The target was a MobA-like NTP transferase domain-containing protein from Erysipelotrichales, possibly a single domain of it.

Target sequence: MKIHMIYLAAGNSRRFGSNKLLYSFRGLPLYQYGLKQLRELLEKNENYTLDVVTQYDEIIEYIKELSCPRLYSIKSEKSHLGLSYSIQAGIQKYSNDKDCYFLFLVADQPYIQSSTMNGMINLIINNHALLGTVKYQQQVGNPTMFHCQLYNELMKLKGDEGGRKIIDKYSSVCLKVPVMDRKELYDYDYLQDIKNNEV

Starting minibinder sequence: KKLSPDEVAKIIARFFRRYFKKNIKKGIISPSDLLYKFLQKAQVLFQKFGYSSNKDFDEFQDRLYSLFVEALERARLQ

Predicted complex (target, then binder):
Amino acid sequence: MKIHMIYLAAGNSRRFGSNKLLYSFRGLPLYQYGLKQLRELLEKNENYTLDVVTQYDEIIEYIKELSCPRLYSIKSEKSHLGLSYSIQAGIQKYSNDKDCYFLFLVADQPYIQSSTMNGMINLIINNHALLGTVKYQQQVGNPTMFHCQLYNELMKLKGDEGGRKIIDKYSSVCLKVPVMDRKELYDYDYLQDIKNNEV
Amino acid sequence: KKLSPDEVAKIIARFFRRYFKKNIKKGIISPSDLLYKFLQKAQVLFQKFGYSSNKDFDEFQDRLYSLFVEALERARLQ
Repeated sequence: MKIHMIYLAAGNSRRFGSNKLLYSFRGLPLYQYGLKQLRELLEKNENYTLDVVTQYDEIIEYIKELSCPRLYSIKSEKSHLGLSYSIQAGIQKYSNDKDCYFLFLVADQPYIQSSTMNGMINLIINNHALLGTVKYQQQVGNPTMFHCQLYNELMKLKGDEGGRKIIDKYSSVCLKVPVMDRKELYDYDYLQDIKNNEV
Repeated sequence: KKLSPDEVAKIIARFFRRYFKKNIKKGIISPSDLLYKFLQKAQVLFQKFGYSSNKDFDEFQDRLYSLFVEALERARLQ
């Protein structure tokens, strides 16, 4: 099964006033953690692709320097207008692909693991699920997966709408894959919130 | 022949106990990897007993997860 992994690395920090994805987190830029995990999947699976959607030239240049097969950068000029533009920029070139899944991961989850994403991929494919997400207890999160038959629904998203809108619409047939460690679902903003409250 | 959700969960738990002992004894698998292997085996058995929809499997996931956590905790307490 072809998996087109879309790494959404185009968000601005509303709380930090700058490019949080480029901030040092535990010795590396924040965006590099999830990227490393997706690259592990890419290297082990010749039928996968990885597209990094970003407005940041630093990220584009880093992807170019890696020279990794089936790893691409997509400069998104409209990502500041909303999440839907980043999603659509990432999948647009696959409009004629009839037998694939899209996997979306946001670039601000530094603890997400390739083993969790691999497990999710296998469960979704083996169950022939239309779409899926990860969960911890009753909270769903990222990554998300969509069969390519949902391409047009993804292309109809507007503004700040994301895959969550489609997951909610198709919730009764959505496969919700549990994670063992809630930390994998934490984004950077949440990690900063709990760090500040521990003092 | 259609078994109840609880009956299917008991059958899956028997297969899991044997599989879990084997893989934990070797010490070569993370709890997360073991969870996904357990859920993959559960999917196969679930379909074999006549449950074919994602909705049916999703409705039993909390029970399966609880059985997995319990078995993992027992293995750690030995």

All structures and binding effects were predicted from computer-modelled interfaces, not measured.

## Candidate 1

The binder's third helix received Q to A at position 61 and Y to S at position 65. Q61 had hydrogen-bonded to the target's K176 backbone and touched P178, while Y65 lay against target P178 and M180. Predicted affinity was essentially unchanged, and the starting design remained the incumbent. Both smaller residues still reached P178, and a new contact between binder P31 and M180 may have offset the losses.

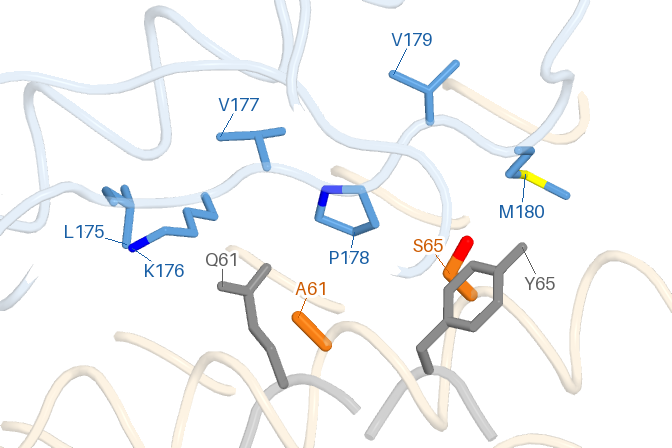
Binder positions 61 and 65 (Q to A, Y to S) near target K176, P178 and M180, with old side chains gray, new ones orange and target residues blue. Only one of the repeated predictions is pictured each time, with dashes for its possible hydrogen bonds; the text counts only contacts that most of the models share.

## Candidate 2

L to I at position 35, in the second helix, accompanied N to D at position 54, in the third. L35 had rested on target M180, and N54 had hydrogen-bonded to target N127 and touched A129. The pair was predicted to be harmful. No reliable binding geometry emerged, leaving the cause unresolved.

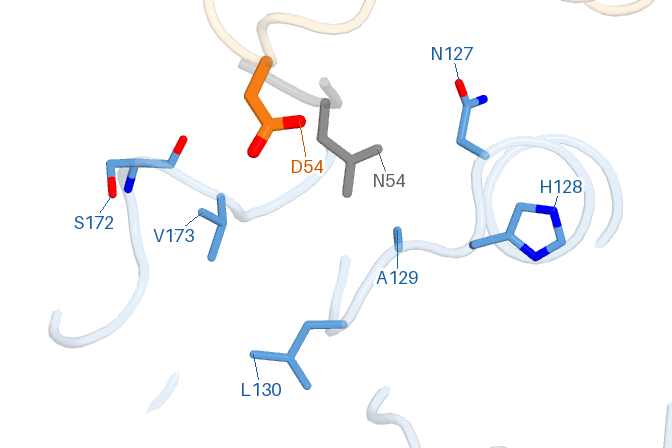
N to D at position 54, near target N127 and A129.

## Candidate 3

The substitutions were Y to L at position 36 and D to W at position 58. Y36, on the second helix, had covered target T116, G119 and V177 and hydrogen-bonded to the P178 backbone; D58, on the third, had bonded to the target's K176 backbone. Predicted affinity fell, and the complex could not be modelled confidently. Removing the aromatic ring or crowding the backbone with tryptophan could each have contributed.

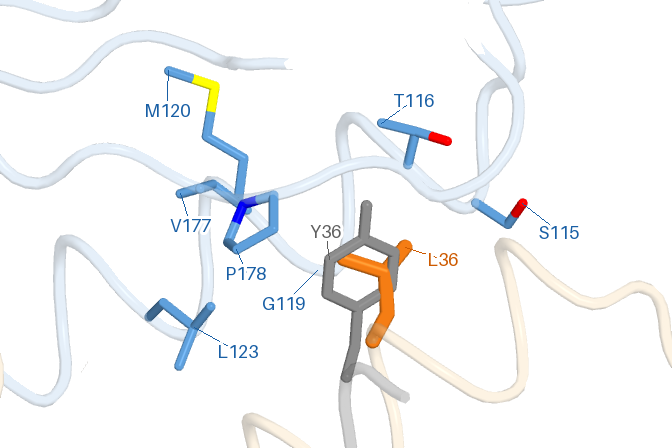
Y to L at position 36, near target T116, G119, V177 and P178.

## Candidate 4

L to I at position 39 was combined with K to Y at position 55. L39 had spanned target L123 and P178, whereas K55 only grazed target S172. Predicted affinity dropped, and the binder's placement became uncertain. Isoleucine branches closer to the backbone and might have fitted less well, although the tyrosine could also have been responsible.

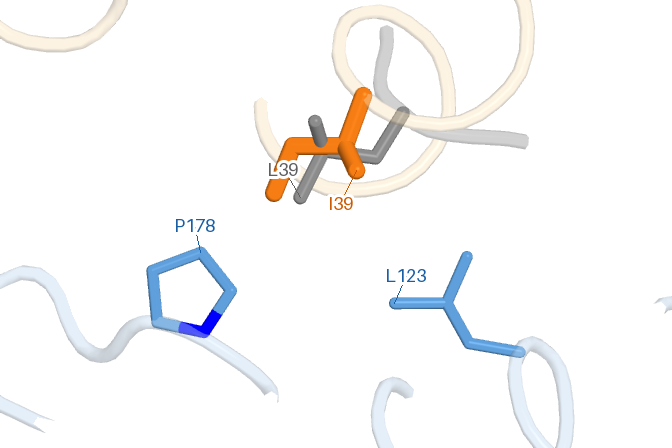
L to I at position 39, beside target L123 and P178.

## Candidate 5

This candidate carried Q to E at position 43 and L to F at position 72. Q43 had touched target L123 and N127 and hydrogen-bonded to the L123 backbone; L72 scarcely reached target M180. Together they were predicted to be harmful. No dependable arrangement was found, but glutamate's inability to donate a hydrogen bond to a backbone carbonyl was a possible cause.

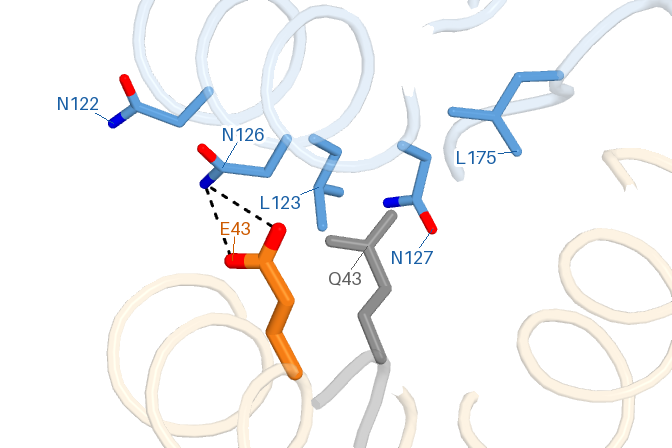
Q to E at position 43, near target L123 and N127.

## Candidate 6

K to E at position 48 was paired with D to N at position 58. K48 had no consistent target contact, and D58 had bonded to the target's K176 backbone. Predicted affinity rose, making this the incumbent. N58 hydrogen-bonded to the backbone at both C174 and K176 and touched L175, while E48 still made no lasting contact. Binder P31 and N54 also gained contacts with target M180 and V173, respectively. An amide can both donate and accept hydrogen bonds, which probably suited this exposed backbone, although its effect was not isolated.

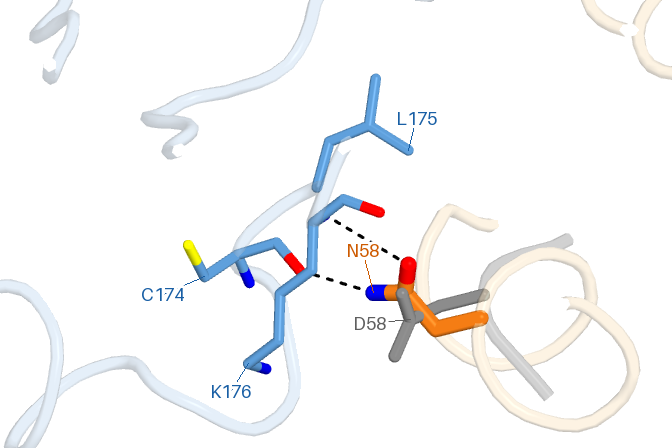
D to N at position 58, alongside target C174, L175 and K176.

## Candidate 7

The second helix received Q to R at position 43 and Q to A at position 47. Q43 had bonded to the target's L123 backbone and touched L123 and N127; Q47 only brushed N127. Predicted affinity fell sharply. R43 bonded to N127 but left L123, A47 made no steady contact, and binder P31 and N54 lost hold of target M180 and V173. The longer arginine may have unsettled the wider interface.

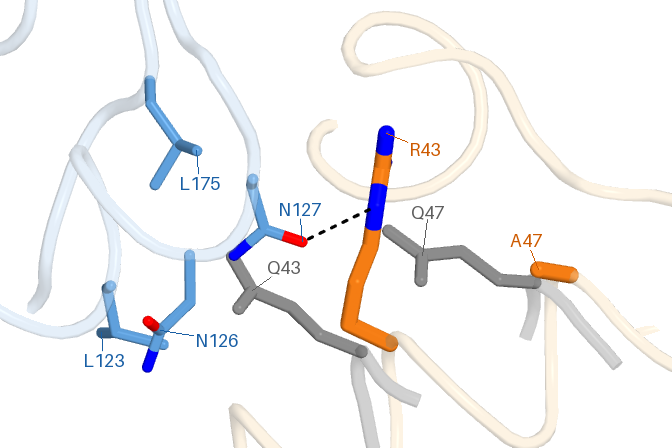
Q to R at position 43 and Q to A at position 47, near target L123 and N127.

## Candidate 8

Y to F at position 36 came with N to R at position 54. Y36 had hydrogen-bonded to the target's P178 backbone, and N54 to target N127 and the V173 backbone. The combination was predicted to be harmful. F36 kept the ring's contacts and added L123 but, lacking a hydroxyl, lost the P178 bond. R54 bonded to N127 and V173 and spread along S172 to L175, which apparently did not compensate.

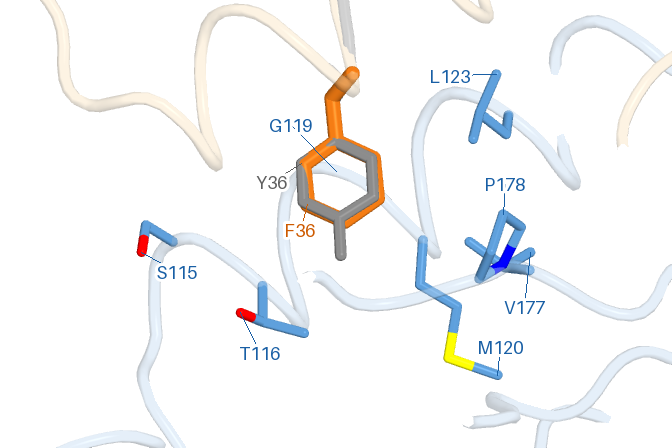
Y to F at position 36, near target T116, G119, L123, V177 and P178.

## Candidate 9

Y to F at position 36 was next combined with Q to N at position 40. Y36 had bonded to the target's P178 backbone, and Q40 had leaned on target L123. Predicted affinity declined steeply, with no trustworthy model of the complex. Shortening residue 40 may have compounded the loss of the hydroxyl.

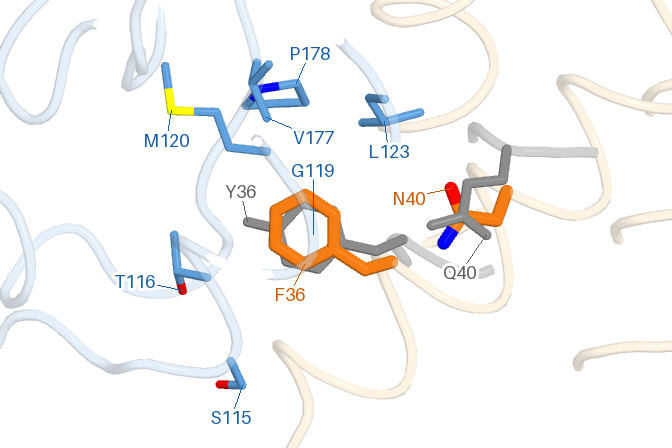
Y to F at position 36 and Q to N at position 40, near target L123 and P178.

## Candidate 10

Y to L at position 36 was joined by Q to I at position 43. The original residues had hydrogen-bonded to the target backbone at P178 and L123, respectively. These substitutions were predicted to be very harmful, and the binder's position was left uncertain. Neither aliphatic side chain could supply such a bond, a plausible reason for the decline.

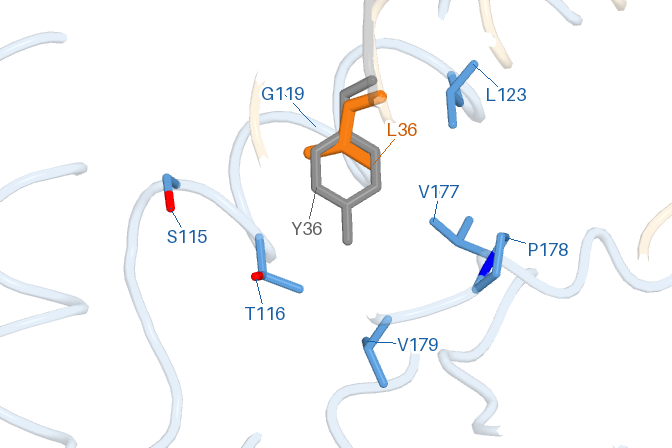
Y to L at position 36, near target T116, G119, V177 and P178.

## Candidate 11

The third helix received N to M at position 54 and F to Y at position 57. N54 had bonded to target N127 and the V173 backbone, while F57 now only skimmed target L175. Predicted affinity rose substantially, and this candidate became the incumbent. M54 gave up the hydrogen bonds and nestled against V173 and L175, while Y57 contacted N127 and L175. Better coverage of this hydrophobic patch was the likely reason, though the credit could not be divided.

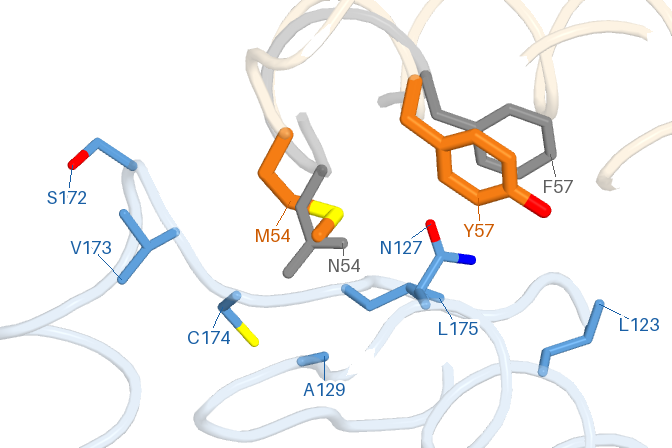
N to M at position 54 and F to Y at position 57, near target N127, V173 and L175.

## Candidate 12

L to N at position 35 accompanied L to F at position 72. L35 had rested on target M180, which L72 hardly reached. A large fall in predicted affinity followed, and no convincing complex was obtained. Polar asparagine was probably a poor partner for methionine, although F72 had also appeared in the unfavorable candidate 5.

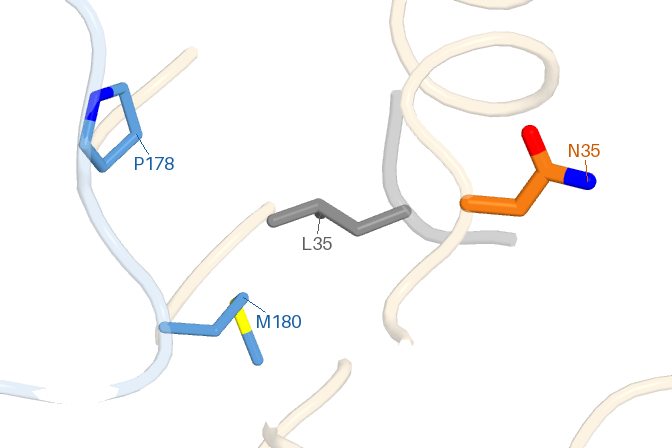
L to N at position 35, beside target P178 and M180.

## Candidate 13

The substitutions were L to Y at position 35 and Q to A at position 43. L35 had contacted target M180; Q43 had touched target L123, N126 and N127 and bonded to the L123 backbone. The pair was predicted to be strongly harmful. Y35 reached M180 and bonded to the P178 backbone, but binder Y36 switched its bond from P178 to T116, and L39 lost P178. A43 only grazed N127. The larger ring may have displaced its neighbors.

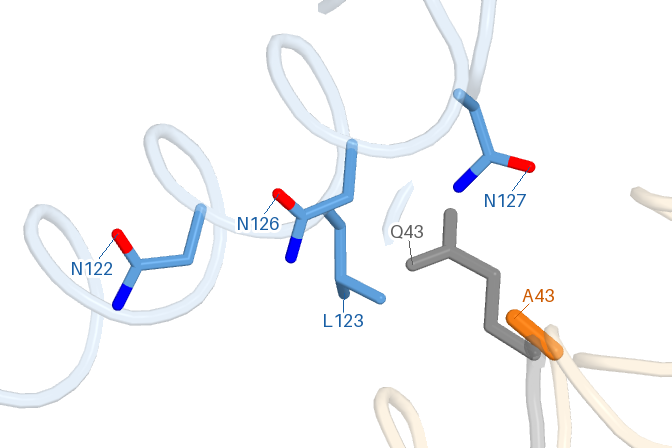
Q to A at position 43, near target L123, N126 and N127.

## Candidate 14

K to R at position 25, in the first helix, came with S to P at position 32, in the second. K25 had no persistent target contact, and S32 lightly touched target S115, T116 and M180. Predicted affinity fell. R25 remained unengaged and P32 met M180, but binder Y57 lost target N127. These contacts did not clearly explain the decline.

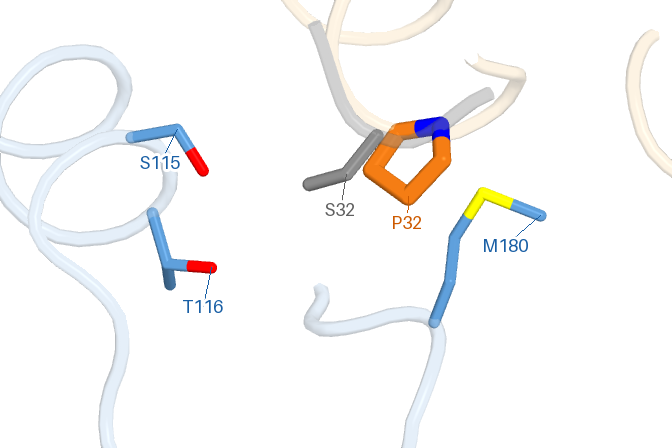
S to P at position 32, near target S115, T116 and M180.

## Candidate 15

F to K at position 15, in the first helix, was paired with D to E at position 33, in the second. F15 had no steady target contact, and D33 just reached target S115. The pair was predicted to be helpful and was carried into the incumbent. E33 settled against S115, K15 stayed unengaged, and binder Y65 lost a bond to the target's V179 backbone. Glutamate's extra reach may have helped, but an indirect effect of K15 remained possible.

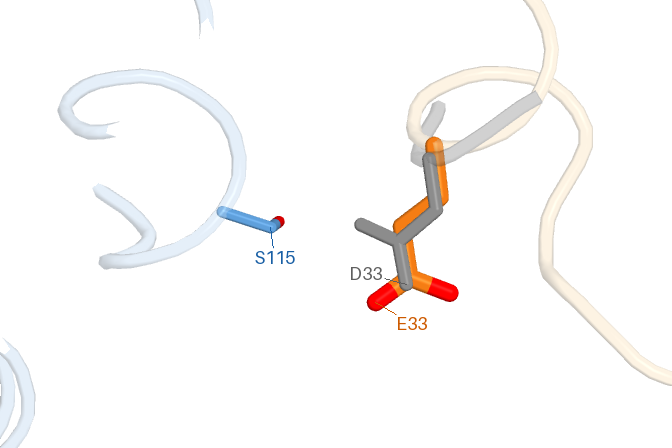
D to E at position 33, beside target S115.

## Candidate 16

L to Y at position 35 was combined with Q to R at position 47. L35 had lain on target M180, and Q47 had brushed target N126. Predicted affinity dropped markedly. R47 hydrogen-bonded to N127 and the N126 backbone, but Y35 only skimmed P178, and binder P31, L39 and Q43 lost contacts with M180, P178 and L123, respectively. New polar bonds apparently could not replace that packing.

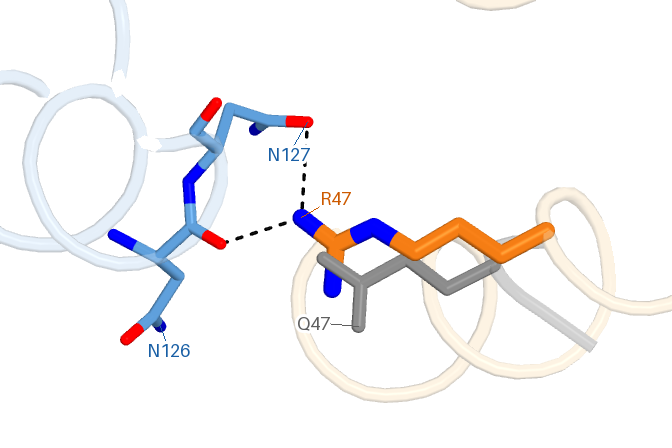
Q to R at position 47, near target N126 and N127.

## Candidate 17

L to Y at position 35 came with K to E at position 55. L35 had contacted target M180, while K55 grazed target S172. The result was a large loss of predicted affinity. Y35 kept M180 and E55 met S172, yet binder P31, E33 and L39 separated from target M180, S115 and P178, respectively, again suggesting crowding by the ring.

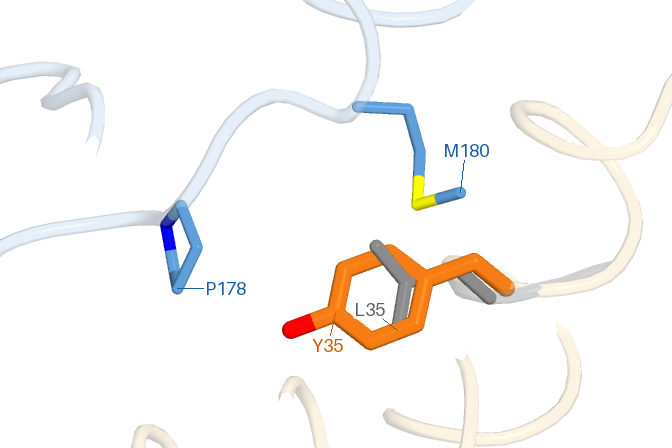
L to Y at position 35, beside target P178 and M180.

## Candidate 18

L to Y at position 35 and Q to A at position 43 were applied to the current incumbent, where L35 touched target M180 and Q43 touched target L123 and bonded to N126. Predicted affinity fell heavily. Y35 bonded to the P178 backbone, and A43 retained only glancing contacts. As in every candidate with Y35, binder L39 lost P178, implicating the tyrosine, although it was never tested alone.

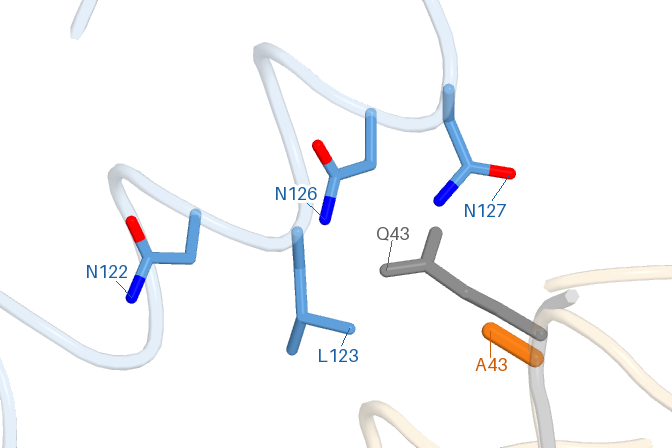
Q to A at position 43, near target L123, N126 and N127.

## Final design and target preferences

Candidate 15 was the best overall, with a confidently modelled interface and much higher predicted affinity than the starting design. It carried K15, E33, E48, M54, Y57 and N58.

Final sequence: KKLSPDEVAKIIARKFRRYFKKNIKKGIISPSELLYKFLQKAQVLFQEFGYSSMKDYNEFQDRLYSLFVEALERARLQ

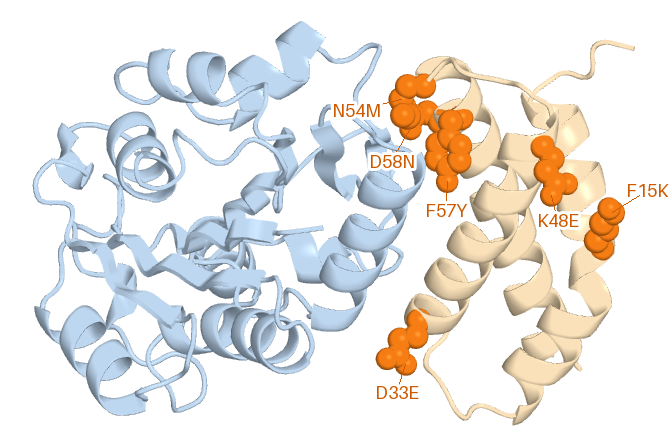
The final complex, with the target pale blue, the binder pale orange and side chains differing from the start as orange spheres.

Because substitutions came in pairs, individual preferences remained inferences. On the binder's second helix, the predictions favored leucine at 35 and 39 against target M180, P178 and L123, tyrosine at 36 with its hydroxyl available to the P178 backbone, glutamine at 43 beside L123 and N126, and possibly glutamate at 33 near S115.

On the third helix, they favored methionine at 54 and tyrosine at 57 over the target's V173 and L175 patch, and a neutral amide at 58 for the C174 and K176 backbone. Binder D62 formed a salt bridge with target K135 and F68 touched M180, but neither was varied. Positions 61 and 65 tolerated smaller residues in the starting design.

The predictions argued against bulky or polar replacements at 35, removal of the hydroxyl at 36, and replacement of Q43. They also disfavored gaining peripheral hydrogen bonds at the expense of packing around target L123, P178 and M180.